User: The target is pea chloroplast TIC22: ATLTPNHVAKSLAGTSVYTVSNSDNEFVLMSDAEGAKSIGLLCFRQEDAEAFLAQVRSRKKEFRGGAKVVPITLDQVYMLKVEGIAFRFLPDPVQIKNALELRAANRGSFDGVPVFQSDLLVVKKKNKRYCPVYFSKEDLEYELSKVSRSSKGVGVSQHIMVGSFEDVLKKMELSEKSSGWEDLVFIPPGKKHSQHMQEVIA

The starting antibody Fv is: VH: EVQLVQSGAEVKKPGESLKISCKGSGYSFTGYWLGWVRQMPGKGLDWIGIIYPGDSDTRYSPSFQGQVTMSVDKSITTAYLQWNSLKASDTAMYYCARLSEYDFYGMDVWGQGTLVTVSS VL: DIQMTQSPSSLSASVGDRVTITCRASQGIGSWLAWYQQKPEKAPKSLIYAASELQSGVPSRFSGSGSGTDFTLTISSLQPEDFATYYCQQYHSYPYTFGQGTKLEIK

The two are predicted to dock like this:
Amino acid sequence: ATLTPNHVAKSLAGTSVYTVSNSDNEFVLMSDAEGAKSIGLLCFRQEDAEAFLAQVRSRKKEFRGGAKVVPITLDQVYMLKVEGIAFRFLPDPVQIKNALELRAANRGSFDGVPVFQSDLLVVKKKNKRYCPVYFSKEDLEYELSKVSRSSKGVGVSQHIMVGSFEDVLKKMELSEKSSGWEDLVFIPPGKKHSQHMQEVIA
Amino acid sequence: EVQLVQSGAEVKKPGESLKISCKGSGYSFTGYWLGWVRQMPGKGLDWIGIIYPGDSDTRYSPSFQGQVTMSVDKSITTAYLQWNSLKASDTAMYYCARLSEYDFYGMDVWGQGTLVTVSS
Amino acid sequence: DIQMTQSPSSLSASVGDRVTITCRASQGIGSWLAWYQQKPEKAPKSLIYAASELQSGVPSRFSGSGSGTDFTLTISSLQPEDFATYYCQQYHSYPYTFGQGTKLEIK
Repeated sequence: ATLTPNHVAKSLAGTSVYTVSNSDNEFVLMSDAEGAKSIGLLCFRQEDAEAFLAQVRSRKKEFRGGAKVVPITLDQVYMLKVEGIAFRFLPDPVQIKNALELRAANRGSFDGVPVFQSDLLVVKKKNKRYCPVYFSKEDLEYELSKVSRSSKGVGVSQHIMVGSFEDVLKKMELSEKSSGWEDLVFIPPGKKHSQHMQEVIA
Repeated sequence: EVQLVQSGAEVKKPGESLKISCKGSGYSFTGYWLGWVRQMPGKGLDWIGIIYPGDSDTRYSPSFQGQVTMSVDKSITTAYLQWNSLKASDTAMYYCARLSEYDFYGMDVWGQGTLVTVSS
Repeated sequence: DIQMTQSPSSLSASVGDRVTITCRASQGIGSWLAWYQQKPEKAPKSLIYAASELQSGVPSRFSGSGSGTDFTLTISSLQPEDFATYYCQQYHSYPYTFGQGTKLEIK
């Protein structure tokens, strides 16, 4: 049996992204690049969502002034995706730069939302083992410096793997129980994994 | 297929009026901002302004305010850029381009350009 | 108005080279920067939107990065068809201003 949607959603709890809603709390949707379907924009940075809101308001001022930026957690986004709503992520550009730097110099663009992981980090709580996956390379480097006794987090980057959040989710959805994919937990930007685990598991 | 097709090249004298066109097809013309961009010979791209065909809301770059007029005829899905009195310095290539919905993808479709030559 | 300054104004490079072009905004624009390619006598073509997102159909050797005021366009392995002039444009605040352009010549 594959992992359930509730299990995948739980692994995403606590991470906020930002979208624009109208005054009725409905997502503002836009056409995708080809114009084929409607998608909701999800920004990892609030300032990007605020700039997008300014464009929405410039188009919608004749209808109402009630559009706003709202936070939504990735677990909520995932459950809406399961219900059939299409979303597009706008990643944090700092993390895109981090992802590009970790790849070979002759590779081109990075597709998707970067996530970072190290096999040197495992968190145990209540007799369960968790493998933390970070949206911020800097947060991962901080945690690695504590484990490797390195005084320089940048010096441990050879232990950092980068991937696409979208690819990781797809693999989790297709994976069997006891494959190891059930042990992933996503760490919000700016939180330590020990703090996050207390907030999510408790 | 989304397309913007512009009117043909123009040769004019200083003081003459001119109206060039940009016809949109393959999309909801009234639902997207349409921008105009000038490129003087051998020079870079200058933002002229944008117009929203749905209500004719216009926004000009300050350097073009009062120098040109943007307008639309939504019944034929056509936008216009107009001069009342051309100057030699108006010699340039003029492009129209569509901004994507809420501008997210930037200027995603461009017209082929209209060369305007103003010389005595 | 937000001024956009590109560097360098021109450069020459060989096929296979890694090329980087920079763009600086006079004030913060978040991620709302686009890159365009223009070949001689052709209309500009959209390459990058939202600072780092590749436009549909654009080869993956092109990449963008940066936020706030400092942005880069990188071509990881230059191809003969990449001879062109490259422009950045901010679309954070009207008017949506362009950089002055960077002419890339291939030897």

Where do they meet?

Advisor: The HC CDR3 loop lies against target Met30, Phe52 and Arg59, while the LC reaches Arg88, Pro93 and Ile96. Numbering is sequential along each chain; HC and LC mark the binder's heavy and light chains, and unmarked residues are the target's. Every structure and binding effect here is computed, not measured.

User: Suppose LC p.Ala50Tyr + p.Ser52Tyr + p.Glu53Ser + p.His92Asn were present. Would this be a poorer binder?

Advisor: No, it is predicted to be better, and becomes the running best. LC Tyr50 packs against Leu90, which alanine only grazes, and hydrogen-bonds to Asp48. LC Tyr52 keeps Ile96, adds Pro93 and bonds to Pro91's backbone. LC Ser53 trades the Arg88 salt bridge for a hydrogen bond, and LC Asn92 drops faint contacts. The rings plausibly cover nonpolar surface better, though no edit is isolated.

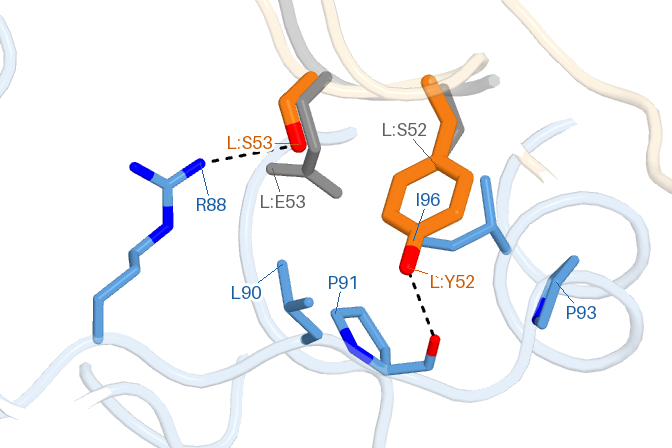
LC p.Ser52Tyr + p.Glu53Ser near Arg88, Pro91 and Ile96, with old side chains gray, new ones orange and target residues blue. Here and below, any dashes link polar atoms that lie close in one sampled model; the text follows the consensus of the predictions, so the two can differ.

User: Thinking about HC p.Gly31Lys + p.Arg59Thr + p.Ser100Arg. Worth it?

Advisor: Probably not; binding is predicted to fall sharply. Unlike serine, HC Arg100 bonds to the backbone of Asp32 and Ala33. The other two positions make no steady contact before or after, so the contacts leave the fall unexplained.

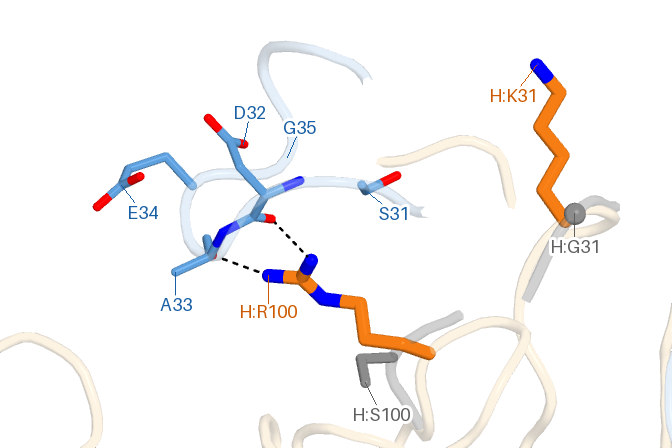
HC p.Ser100Arg + p.Gly31Lys near target Ser31 through Gly35.

User: Would HC p.Tyr102Trp + p.Tyr105Leu + LC p.Tyr52Leu be preferred over the running best?

Advisor: No, the running best is predicted to bind far better. HC Trp102 gives up Met30 and Arg59 for Leu29 and Phe63. HC Leu105 loses backbone bonds to Ser31 and Ala33, and LC Leu52 loses Pro91. Removing those tyrosine bonds may hurt, as may the bulkier ring.

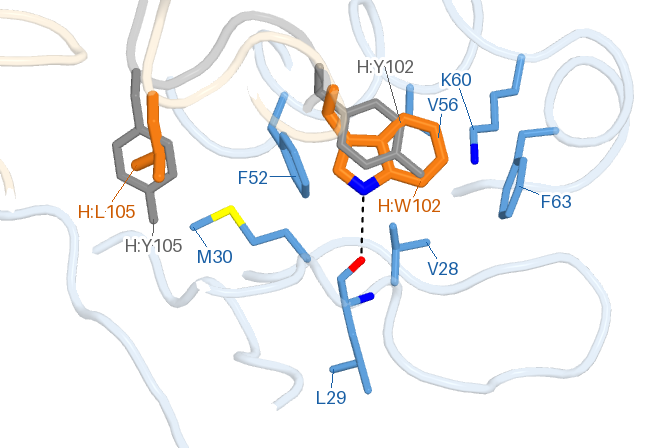
HC p.Tyr102Trp + p.Tyr105Leu near target Met30, Phe52 and Phe63.

User: Does HC p.Gly31Lys + p.Arg59Thr + p.Ser100His sacrifice binding strength?

Advisor: No, predicted strength improves slightly, making this the running best. HC His100 adds packing against Ser31 and Ala33 and backbone bonds to Asp32 and Ala33; the other two stay unengaged. Only this residue differs from the HC Arg100 mutant, so histidine apparently suits this loop better than a long, charged side chain.

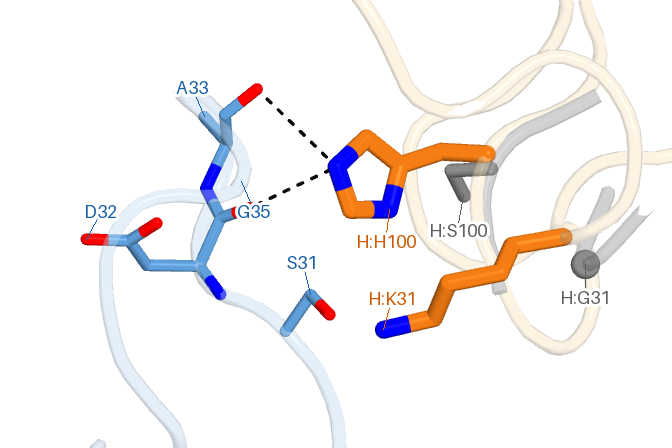
HC p.Ser100His + p.Gly31Lys near target Ser31, Asp32 and Ala33.

User: Does HC p.His100Arg + p.Tyr102Phe retain less affinity than the running best?

Advisor: Yes, less is predicted. HC Arg100 keeps histidine's backbone bonds, and HC Phe102 keeps the packing but loses a bond to Gln55. Between them, HC Glu101 loses its Lys60 salt bridge, suggesting a disturbed loop.

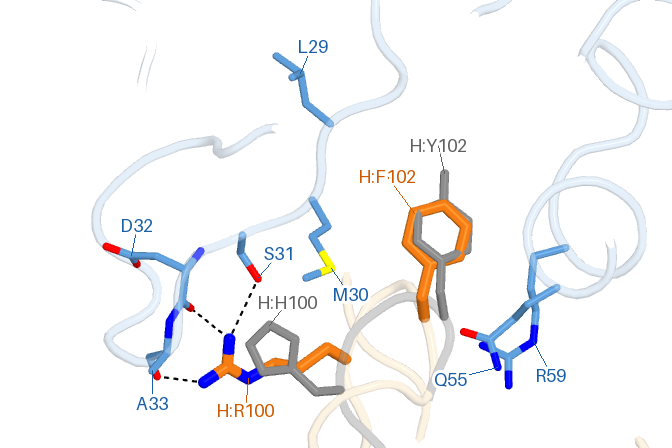
HC p.Tyr102Phe + p.His100Arg near target Met30, Ala33 and Gln55.

User: Briefly, how does HC p.Lys31Glu + p.Asp57Glu fare against the running best?

Advisor: About equally in the predictions, so it is set aside. HC position 31 has no steady contact with either charge, and the longer HC Glu57 only just reaches Lys61. Both seem peripheral.

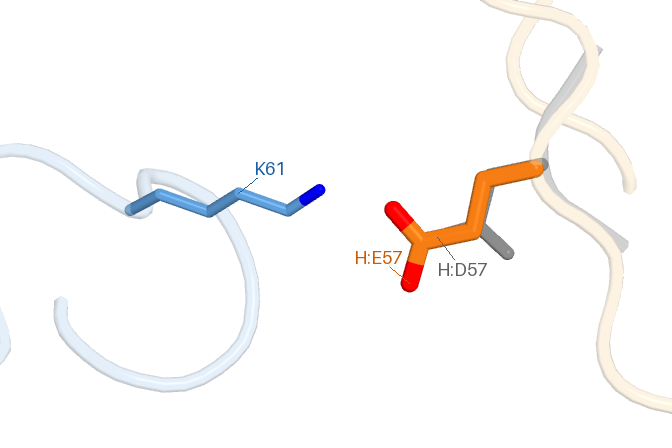
HC p.Asp57Glu near target Lys61.

User: Suppose HC p.His100Ser + p.Tyr102Phe + LC p.Tyr94Trp were present. Would binding be poorer?

Advisor: No, it is predicted to be about as good, and the running best stands. HC Ser100 releases the Ser31–Ala33 loop, LC Trp94 loses the Arg59 bond, and HC Phe102 trades Gln55 and Arg59 for Val28 and Phe63. A new salt bridge from HC Asp55 to Lys61 may compensate.

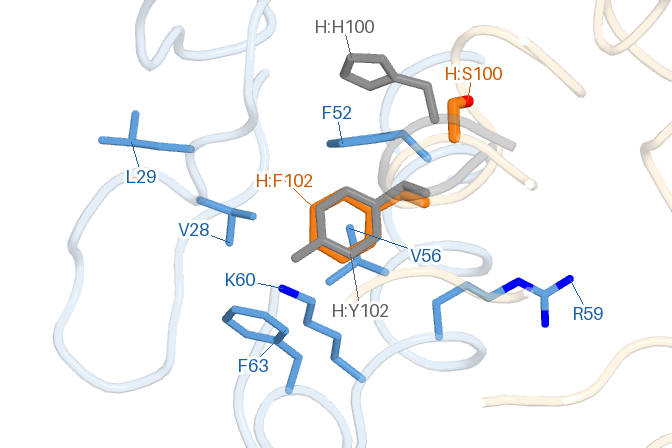
HC p.Tyr102Phe + p.His100Ser with target Val28, Phe52 and Phe63.

User: Is HC p.Leu99Phe + p.His100Ser + LC p.Ser31Thr worth it?

Advisor: Not for binding; little change is expected. Neither residue at HC position 99 engages the target, and HC Ser100 gives up histidine's contacts. LC Thr31, with its extra methyl, rests on Pro93 where serine only brushes it, perhaps offsetting that loss.

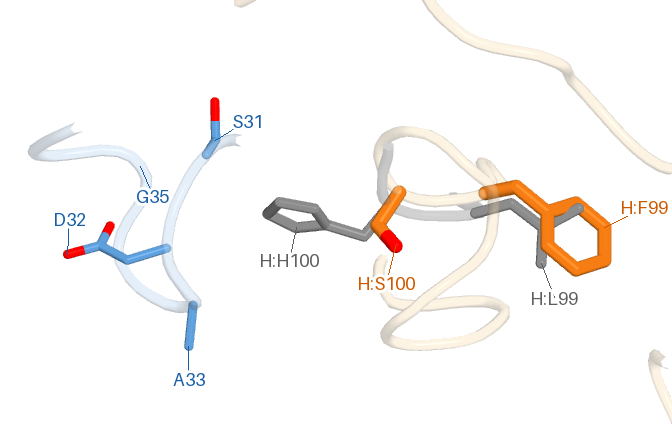
HC p.His100Ser + p.Leu99Phe near target Ser31, Asp32 and Ala33.

User: Would HC p.Thr59Arg + p.His100Arg be preferred over the running best?

Advisor: No; neither is predicted to bind better. The pose shifts. HC Arg59 gains bonds to the target backbone at Ser58 and Arg59, while HC Arg100 loses histidine's loop bonds but still touches Ala33. They approach Arg64 and Arg88 respectively, so repulsion may cancel any gains.

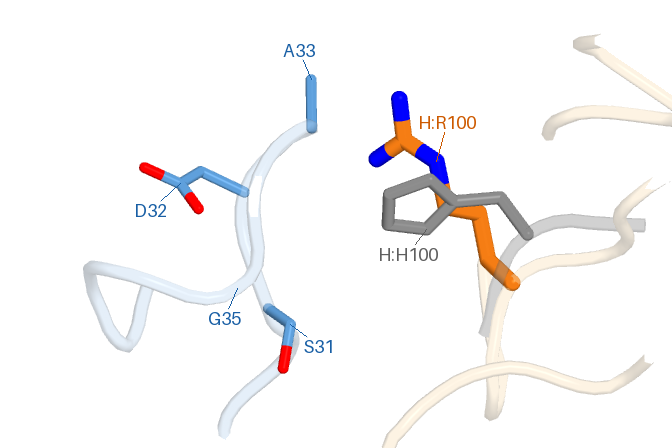
HC p.His100Arg with target Ser31, Asp32 and Ala33.

User: Does HC p.His100Ser + LC p.Ser31Thr + p.Tyr94Trp sacrifice binding strength?

Advisor: No, modelled strength improves slightly, and this becomes the running best. HC Ser100 and LC Trp94 lose their predecessors' hydrogen bonds, but LC Thr31 settles on Pro93, HC Asp55 pairs with Lys61, and HC Tyr105 regains Ser31's backbone. Each edit also appears in a neutral mutant, so the combination may be what matters.

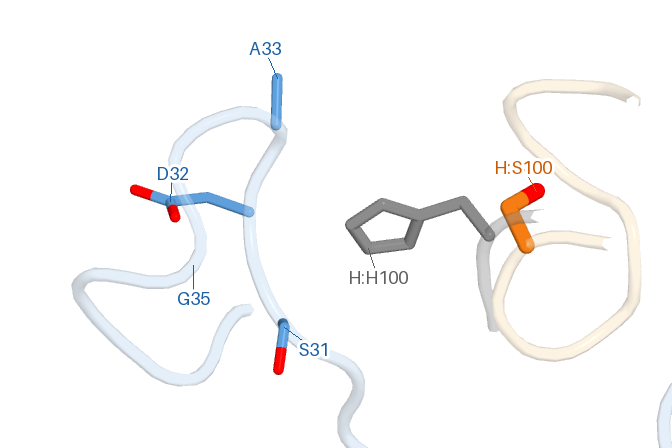
HC p.His100Ser near target Ser31, Asp32 and Ala33.

User: Does HC p.Trp33Gln + LC p.Trp32Ala + p.Leu54Gln retain less affinity?

Advisor: Yes, computed affinity is lower. HC Gln33 still lies against Arg59 and adds a hydrogen bond, and LC position 54 skims Ser109 either way. LC Ala32 loses tryptophan's packing against Ala51, Phe52 and Gln55. Uncovering that helix is the likeliest cause, though it is not tested alone.

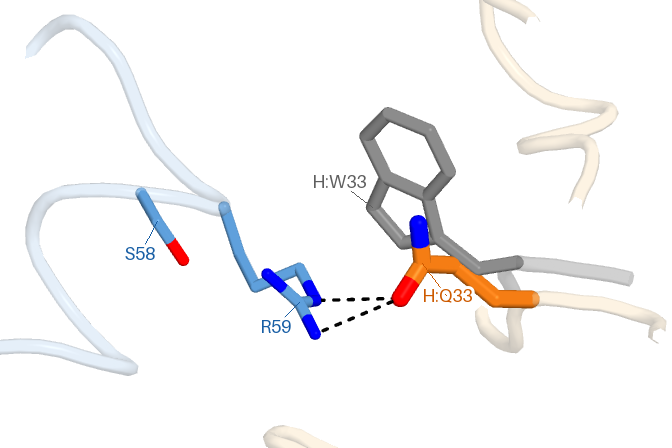
HC p.Trp33Gln near target Ser58 and Arg59.

User: How does HC p.Tyr102Phe + LC p.Trp94Tyr fare?

Advisor: About equally by prediction, so it is not kept. HC Phe102 preserves tyrosine's packing and adds Phe63, suggesting the ring matters more than the hydroxyl. LC Tyr94 recovers its Arg59 bond, while HC Tyr105 loses its bond to Ser31.

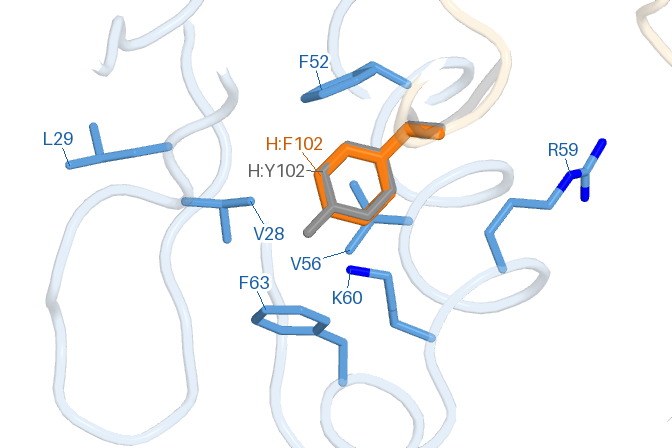
HC p.Tyr102Phe near target Val28, Phe52 and Phe63.

User: Suppose HC p.Ser100Lys + LC p.Thr31Ser + p.Trp94Tyr were present. Would this be a poorer binder?

Advisor: Yes, slightly poorer in the predictions. HC Lys100 gains contact with Ser31 and Ala33, but LC Ser31 loosens from Pro93 and LC Tyr94 merely grazes Ser58 and Arg59. HC Asp55 also loses Lys61 and HC Phe104 loses Leu41, which may contribute.

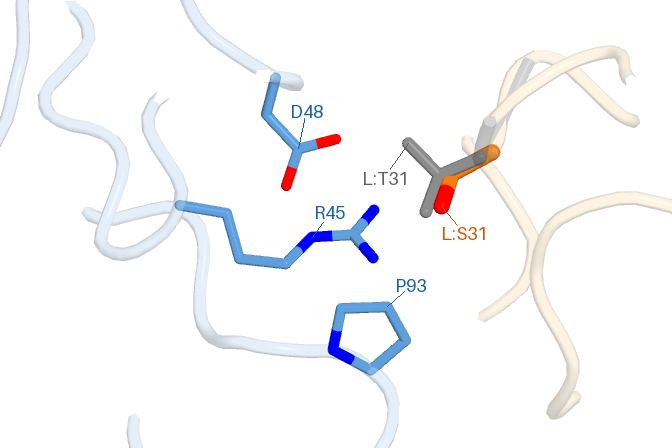
LC p.Thr31Ser near target Arg45, Asp48 and Pro93.

User: Thinking about LC p.Gly28Ser + p.Trp94Tyr. Worth it?

Advisor: Not for binding; no real change is expected. LC position 28 stays unengaged. LC Tyr94 bonds to Arg59 where tryptophan makes no steady contact, but HC Asp103 stops packing there and HC Tyr105 loses its Ser31 bond, perhaps an even trade.

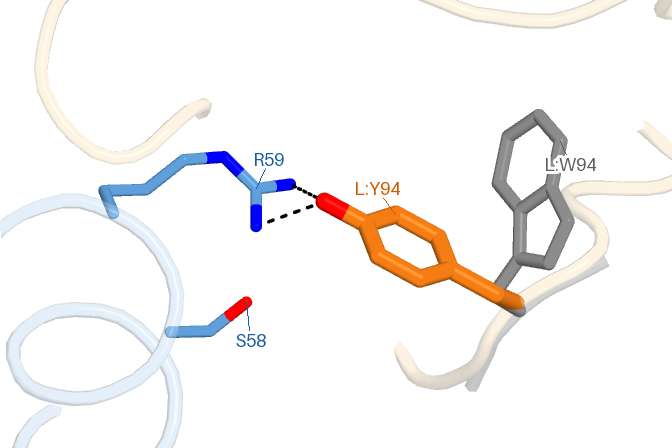
LC p.Trp94Tyr near target Ser58 and Arg59.

User: Which design is best overall?

Advisor: The one carrying HC p.Gly31Lys + p.Arg59Thr + LC p.Ser31Thr + p.Ala50Tyr + p.Ser52Tyr + p.Glu53Ser + p.His92Asn + p.Tyr94Trp. It is predicted to bind far better than the start, with a confidently modelled interface.

Its sequence is: VH: EVQLVQSGAEVKKPGESLKISCKGSGYSFTKYWLGWVRQMPGKGLDWIGIIYPGDSDTTYSPSFQGQVTMSVDKSITTAYLQWNSLKASDTAMYYCARLSEYDFYGMDVWGQGTLVTVSS VL: DIQMTQSPSSLSASVGDRVTITCRASQGIGTWLAWYQQKPEKAPKSLIYYAYSLQSGVPSRFSGSGSGTDFTLTISSLQPEDFATYYCQQYNSWPYTFGQGTKLEIK

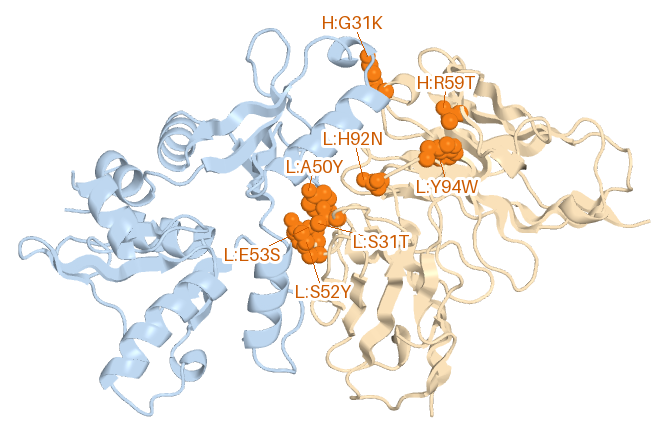
The whole final complex, with the target pale blue, the binder pale orange and side chains that differ from the start as orange spheres.

User: What does this target want from a binder?

Advisor: The predictions favor aromatic coverage from both chains. That means tyrosine or phenylalanine at HC position 102 against Val28, Met30, Phe52 and Val56, HC Phe104 against Leu41 and Leu90, and HC Tyr105 bonding to the Ser31–Ala33 backbone. LC Trp32 covers the helix, while LC Tyr50, LC Tyr52 and LC Thr31 cover the stretch from Leu90 to Ile96. Around these, acidic HC Asp103 and HC Asp55 meet Arg59 and Lys61, and the hydroxyl-bearing LC Tyr49 and LC Ser53 meet Arg88.

At HC position 100, the predictions favor serine or histidine; mutants with arginine or lysine there tie at best. They also disfavor mutants that strip the ring from LC Trp32, or that combine HC Trp102 with leucines replacing HC Tyr105 and LC Tyr52, although those warnings rest on grouped edits.